# Nanobody mutations against an XRE family regulator

The target is an XRE family transcriptional regulator from Bacteroidota.

Target sequence: MESPSHLRHIGAMVKQAREYRGLSQEKLAENAALRRATIVDIELGKTNFEINTLVRIASALNFYLDVNLTPAD

Starting nanobody, numbered sequentially: QVQLQESGGGSVQAGGSLKLSCAASGRLSDDIMVGWFRQAPGQDREFVATILGGWLSLYADSVKGRFTISRDNAKNTGYLQMNSLKPEDTAVYYCAATDIDDPGFKESFKYWGQGTQVTVSS

A model of the two together, with the target as the first chain:
């Protein structure tokens, strides 16, 4: 079963941001105080996670995360 | 192949605002990541912002709270609203895009515009 689009999108953005900083998945996990497997699963869009996990990842990458609610029309 | 063309650059005094546009020749679906980068003379190209799915954005710390990335998929256009501009924001700004489902997707964006000059005078 294909992952929900929001998980795929978050995973792709985390991957792009990590690679922009030149970090391995292991090093990002270490910096964010997470397991490497957690980073792998997030980047693949395979797992739900708490929003604070995503904030910790963005902080470990020295990026500012912005999530927007836009009208569906 | 997607071609990107930036517009909206120019000169403005510090504290001013500019809105950059990035017109794409192809469809900007929700699976296309759009980004803005900038390069000042003698410096490496620097990440500014990315947006994916119209709801998820990342910003460099240096532009946090001053710049807003957005997109309009119906018009195949991305935008960068730049407020409270500083002389340090002076650079050529590049629009970039990549399809997150492209087998060659990597940290580098696949498609790049030619750049638009932004000059902020004190």
């Amino acid at each position: 079963m294909e992952s929900p689009s929001h998980l795929r999108h978050i995973g792709a953005m985390v991957k792009q941001a990590r690679e922009y900083r030149g970090l391995s998945q292991e090093k990002l996990a270490e910096n964010a105080a997470l397991r490497r497997a957690t980073i792998v699963d997030i980047e693949l869009g395979k797992t739900n996670f708490e929003i604070n996990t995503l904030v910790r990842i963005a902080s470990a990458l020295n990026f500012y995360l912005d999530v927007n609610l836009t009208p569906a029309d | 192949q997607v071609q990107l063309q930036e517009s909206g650059g120019g000169s403005v005094q510090a504290g001013g605002s500019l809105k950059l546009s990035c017109a794409a020749s192809g469809r900007l679906s929700d699976d296309i990541m759009v980004g803005w980068f900038r390069q000042a003379p003698g410096q490496d190209r620097e990440f500014v912002a990315t947006i994916l799915g119209g709801w998820l954005s990342l910003y460099a710390d240096s532009v946090k709270g001053r710049f807003t990335i957005s997109r309009d998929n119906a018009k195949n256009t991305g935008y960068l609203q730049m407020n409270s501009l500083k002389p340090e924001d002076t650079a050529v700004y590049y629009c970039a895009a990549t399809d997150i489902d492209d087998p060659g997707f990597k940290e580098s964006f696949k498609y790049w515009g030619q750049g638009t000059q932004v000059t902020v005078s004190s």

All structures and binding effects here are computed estimates, not measurements.

## Round 1: D30N and I51L

Problem: In the starting design, our reference, binder Asp30 makes a backbone hydrogen bond with target His9, and binder Ile51 grazes target Met13. Is the D30N/I51L variant worth synthesizing for tighter binding?

Solution: No, it is predicted to bind worse. No reliable pose emerges, so contacts cannot explain why.

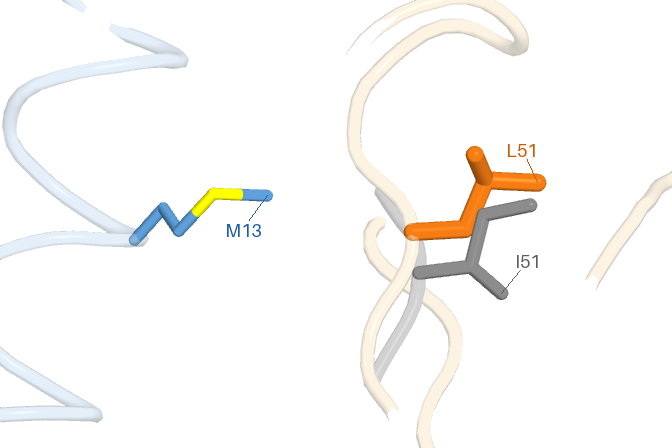
I51L beside target Met13, with the old side chain gray, the new one orange and the target blue. Throughout, dashed lines are the polar contacts of just the one model drawn; only those that persist from model to model count as bonds in the text.

## Round 2: K106R

Problem: Binder Lys106 brushes target Lys15 and Glu19. Does K106R affect binding?

Solution: Not appreciably, in the prediction. Arginine keeps the positive charge and only skims target Glu19, so probably little changes.

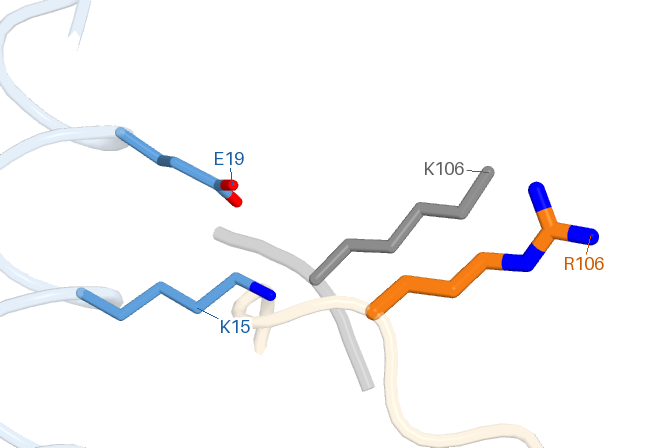
K106R with target Lys15 and Glu19.

## Round 3: G53D and Y59N

Problem: Binder Gly53 grazes target His9. Binder Tyr59 pairs backbones with target Tyr64 and rests against it and Asp66. Do G53D and Y59N compromise binding?

Solution: No, predicted binding matches the reference. Binder Asp53 hydrogen-bonds to target His9, and binder Asn59 keeps the backbone pairing, but binder Trp55 loses contact with target His6 and Val67. Gains and losses may cancel.

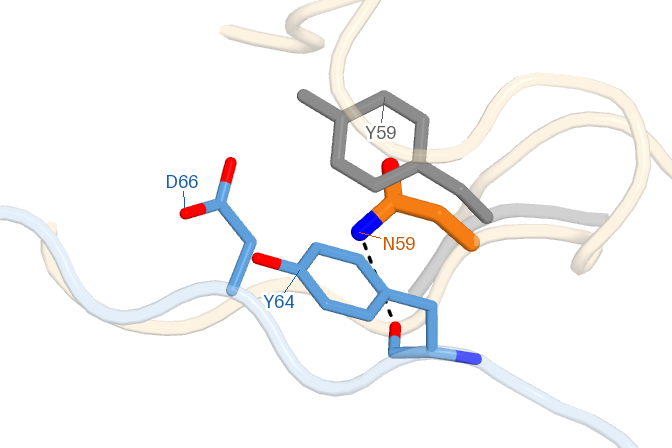
Y59N with target Tyr64 and Asp66.

## Round 4: D31E and T50L

Problem: Binder Asp31 forms a salt bridge with target Arg8 and a hydrogen bond with His9. Binder Thr50 skims target Met13 and Gln16. Is D31E/T50L worth making?

Solution: No, expect weaker binding. Binder Glu31 keeps both interactions and Leu50 settles against target Met13, so the contacts leave the decline unexplained.

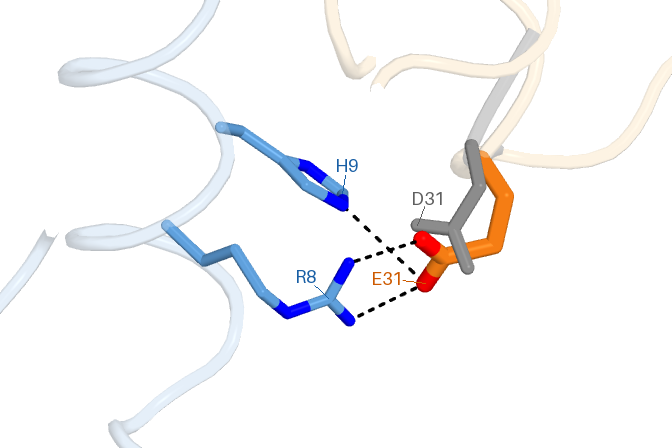
D31E with target Arg8 and His9.

## Round 5: D31T and G53P

Problem: Binder Asp31 engages target Arg8 and His9, the latter also grazed by binder Gly53. Tell me whether D31T with G53P affects binding.

Solution: It seems to: predicted binding weakens, and the pose is uncertain. Threonine removes a charge and proline restricts the CDR2 backbone; either might contribute.

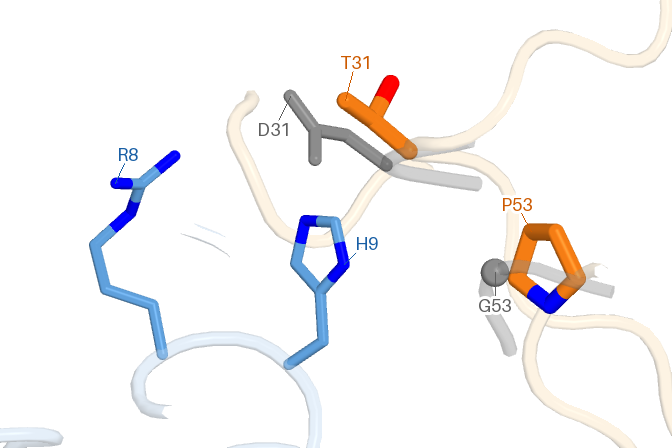
D31T and G53P with target Arg8 and His9.

## Round 6: M33N

Problem: Binder Met33 lies against Ala12, Met13 and Gln16 on a target helix. Does M33N compromise binding?

Solution: Yes, according to the prediction. Binder Asn33 hydrogen-bonds to target Gln16 but gives up the packing. A short polar side chain probably covers this largely nonpolar patch poorly.

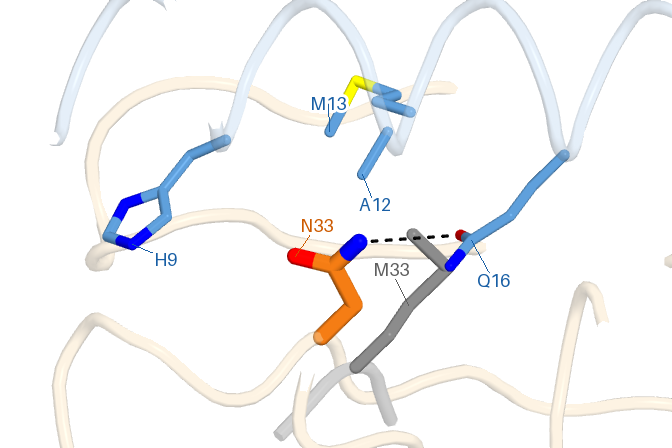
M33N with target His9, Ala12, Met13 and Gln16.

## Round 7: D31S and G54Q

Problem: Binder Asp31 bonds to target Arg8 and His9, while binder Gly54 brushes target Thr70. Is D31S/G54Q worth synthesizing?

Solution: Probably not; modelled binding looks unchanged. Binder Ser31 loses both bonds, and Gln54 only skims the target. Binder Leu52 and Leu56 gain nonpolar contacts as Met33 and Phe37 lose some. The salt bridge appears dispensable, at least in this combination.

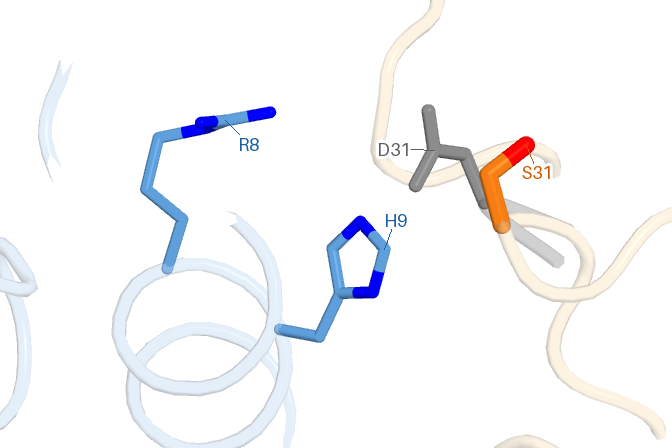
D31S with target Arg8 and His9.

## Round 8: M33L and L58A

Problem: Binder Met33 covers target Ala12, Met13 and Gln16, and binder Leu58 nestles against target Met13, Phe63 and Leu65. Do M33L and L58A affect binding?

Solution: They seem to: predicted binding weakens greatly, with no dependable pose. Alanine may leave a gap in the hydrophobic patch, but its effect cannot be separated from that of M33L.

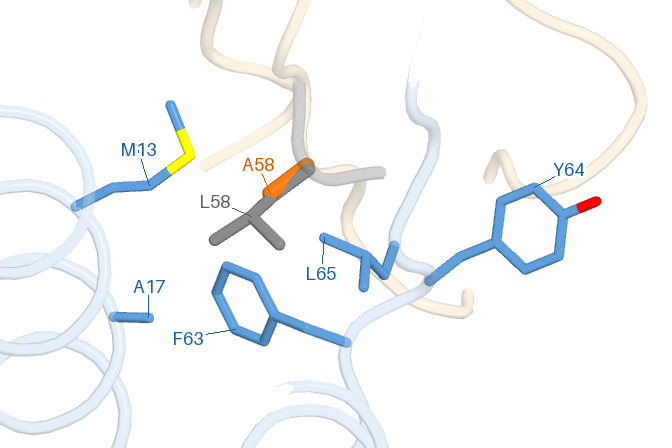
L58A with target Met13, Ala17, Phe63, Tyr64 and Leu65.

## Round 9: T50L and L52F

Problem: Binder Thr50 skims target Met13 and Gln16, and binder Leu52 leans on target His9. Does T50L/L52F compromise binding?

Solution: Yes, it is expected to. Both new side chains reach target Met13, and binder Phe52 also reaches target Ala12, while binder Met33 loses both partners. The added bulk may crowd it out. T50L also features in round 4's decline, but is never tested alone.

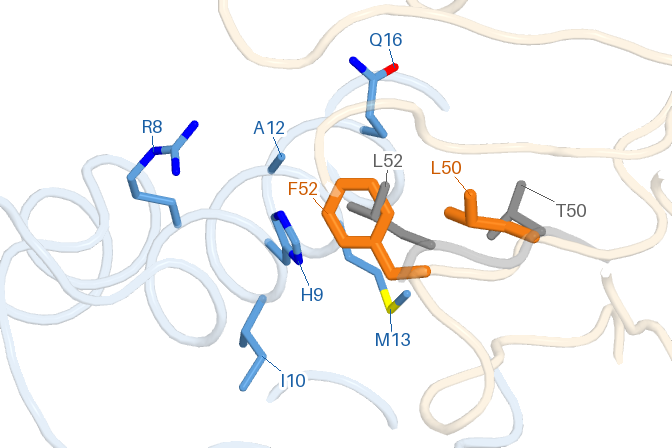
L52F and T50L with target Arg8, His9, Ile10, Ala12, Met13 and Gln16.

## Round 10: L52V

Problem: Binder Leu52, in CDR2, leans on target His9. Is L52V worth synthesizing?

Solution: Yes, tighter binding is predicted, and it becomes the reference. Binder Val52 touches target His9 and Met13. Binder Leu56 now reaches target Leu65, and binder Ile100 reaches target His9. The compact side chain may let its neighbors settle closer.

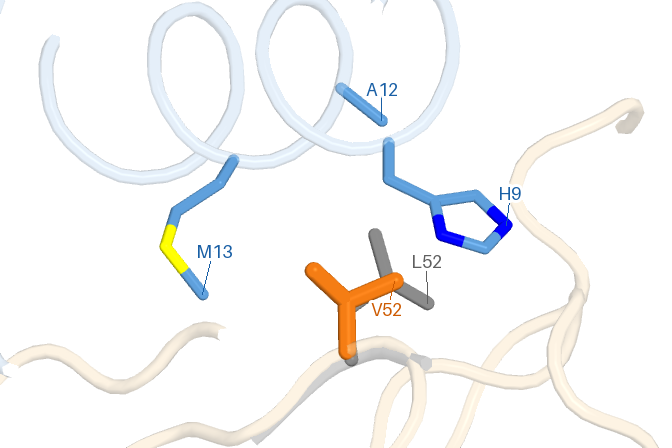
L52V with target His9, Ala12 and Met13.

## Round 11: I100Q

Problem: Binder Ile100, in CDR3, rests against target His9 and Ala12. Tell me whether I100Q affects binding.

Solution: It seems to: computed binding weakens. Binder Gln100 finds no lasting contact, and the salt bridge from binder Asp101 to target Arg8 disappears. Isoleucine's nonpolar surface probably helps hold the loop against the helix.

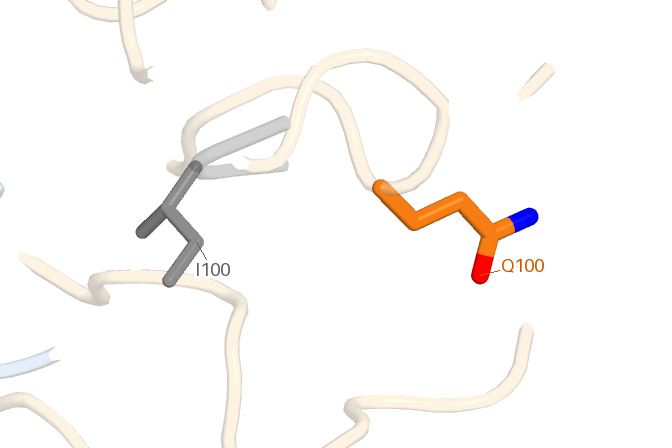
I100Q, with the old binder laid onto the new pose and no target residue near enough to draw.

## Round 12: G54H and P103L

Problem: Binder Gly54 brushes target Asn68 and Thr70, and binder Pro103 has no stable target contact. Do G54H and P103L compromise binding?

Solution: No, they roughly match the reference in the prediction. Binder Leu103 reaches target Ala12 and Lys15, while binder His54 only grazes target Thr70. Either the new packing adds little or G54H offsets it.

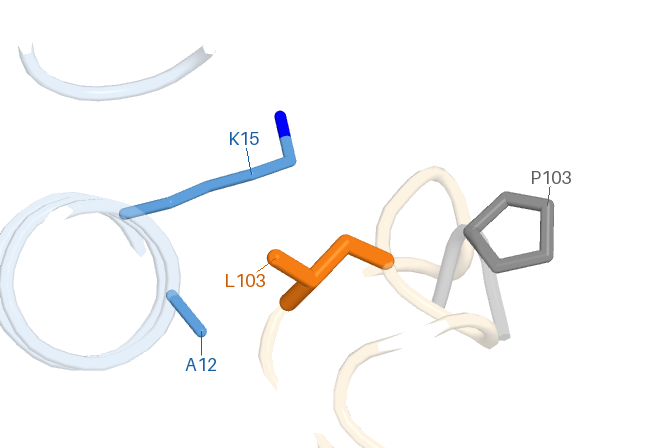
P103L with target Ala12 and Lys15.

## Round 13: P103I

Problem: Binder Pro103 still has no stable target partner. Is P103I worth making?

Solution: Yes, predicted binding improves, and the reference now carries L52V and P103I. Binder Ile103 lies against target Ala12, Lys15 and Gln16. Its branched shape may suit this helix face, outweighing the loss of binder Asp101's salt bridge to target Arg8 and binder Ile100's contact with target His9.

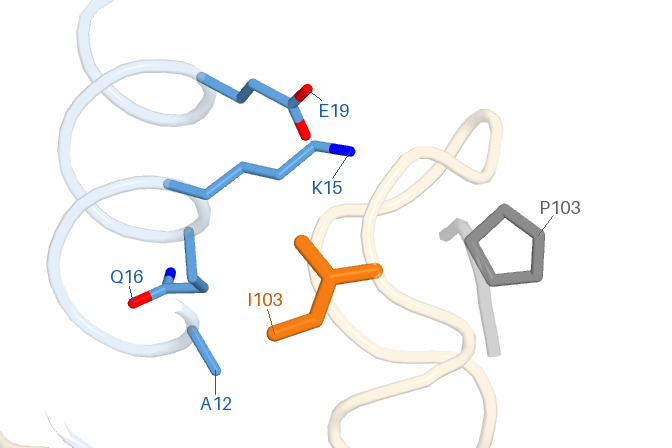
P103I with target Ala12, Lys15, Gln16 and Glu19, the old binder laid onto the new pose.

## Round 14: F105E and S108G

Problem: In the reference, binder Phe105 has no lasting target contact, and binder Ser108 sits against target Gln16. Do F105E and S108G affect binding?

Solution: They seem to: modelled binding improves, and both join the reference. The new residues only skim the target, but binder Lys106 gains a hydrogen bond between its backbone and target Tyr20's, and binder Glu107 gains a backbone hydrogen bond with target Gln16. Glycine's flexibility may let CDR3 reseat, though neither mutation is tested alone.

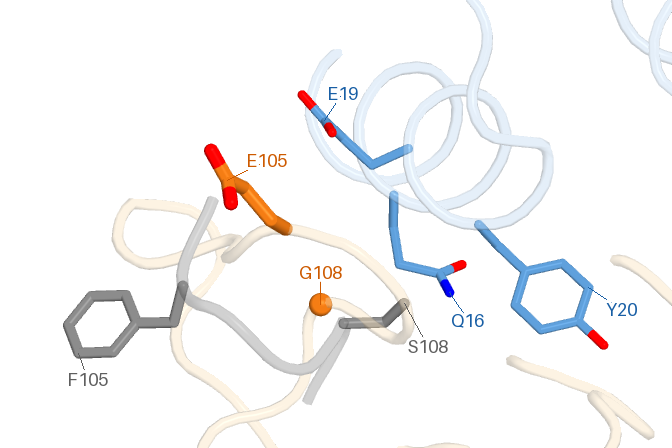
S108G and F105E with target Gln16, Glu19 and Tyr20.

## Round 15: Y59H

Problem: Binder Tyr59 pairs backbones with target Tyr64 and lies over it and Asp66. Does Y59H compromise binding?

Solution: Yes, the prediction is weaker. Binder His59 keeps the pairing and hydrogen-bonds to target Asp66, but loses the packing. Contact with target Tyr64 may be what matters, since binder Asn59 retains it in the neutral round 3.

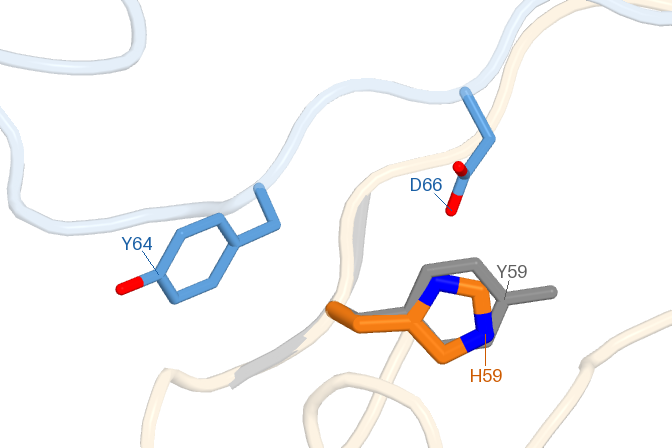
Y59H with target Tyr64 and Asp66.

## Round 16: L58Y

Problem: Binder Leu58 nestles against target Met13, Phe63 and Leu65. Is L58Y worth synthesizing?

Solution: No, it is expected to bind worse. Binder Tyr58 keeps those partners, reaches target Ala17 and hydrogen-bonds to target Gln16, but binder Met33 loses target Met13. The ring may be too bulky for this site.

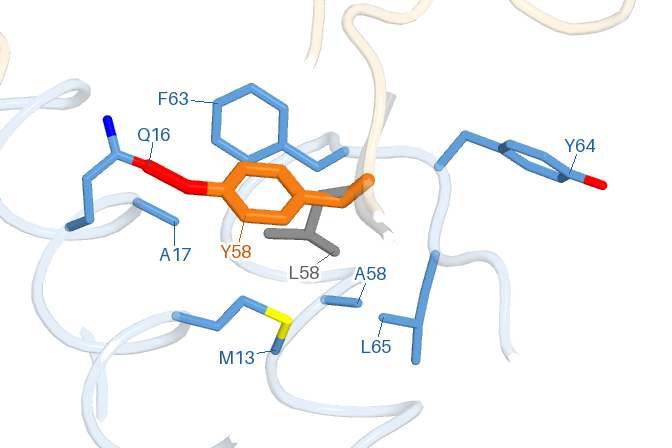
L58Y with target Met13, Gln16, Ala17, Ala58, Phe63, Tyr64 and Leu65.

## Round 17: L56V

Problem: Binder Leu56 contacts target Ile10 and Met13. Tell me whether L56V affects binding.

Solution: It doesn't appear to in the prediction, so leucine stays. Valine keeps the same partners, suggesting that either aliphatic side chain fits.

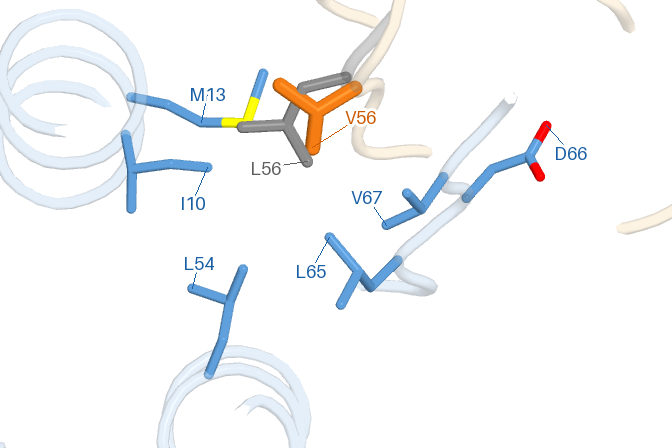
L56V with target Ile10, Met13, Leu54, Leu65, Asp66 and Val67.

## What this target wants

The best design carries L52V, P103I, F105E and S108G. It has a confidently modelled interface and is predicted to bind far better than the start.

Final sequence: QVQLQESGGGSVQAGGSLKLSCAASGRLSDDIMVGWFRQAPGQDREFVATIVGGWLSLYADSVKGRFTISRDNAKNTGYLQMNSLKPEDTAVYYCAATDIDDIGEKEGFKYWGQGTQVTVSS

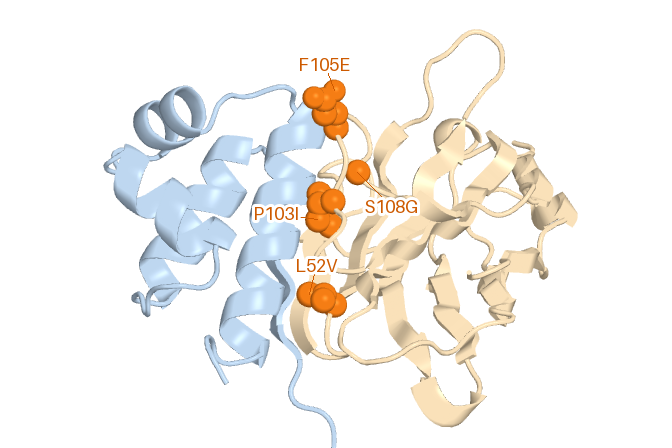
The final complex, with the target pale blue, the binder pale orange and mutated side chains as orange spheres.

The predictions favor well-fitted nonpolar side chains around target Met13: binder Met33, a compact Val52, leucine or valine at 56, and Leu58. In CDR3, they favor isoleucine at 100 and 103, against target Ala12, and the Glu105/Gly108 pair, which accompanies new backbone hydrogen bonds to the target.

Binder Trp55, Ser57 and Tyr59 pair backbones with target Asn68, Asp66 and Tyr64, and Tyr59 adds useful ring packing. Binder framework residues Phe37 and Phe47 hold target Tyr20, though neither is varied. Salt bridges to target Arg8 appear less important.

The predictions argue against polar replacements at binder positions 33 and 100, histidine at 59, tyrosine at 58, and added bulk at 50 and 52 together. Near target Met13, extra contacts seem not to pay when they displace binder Met33.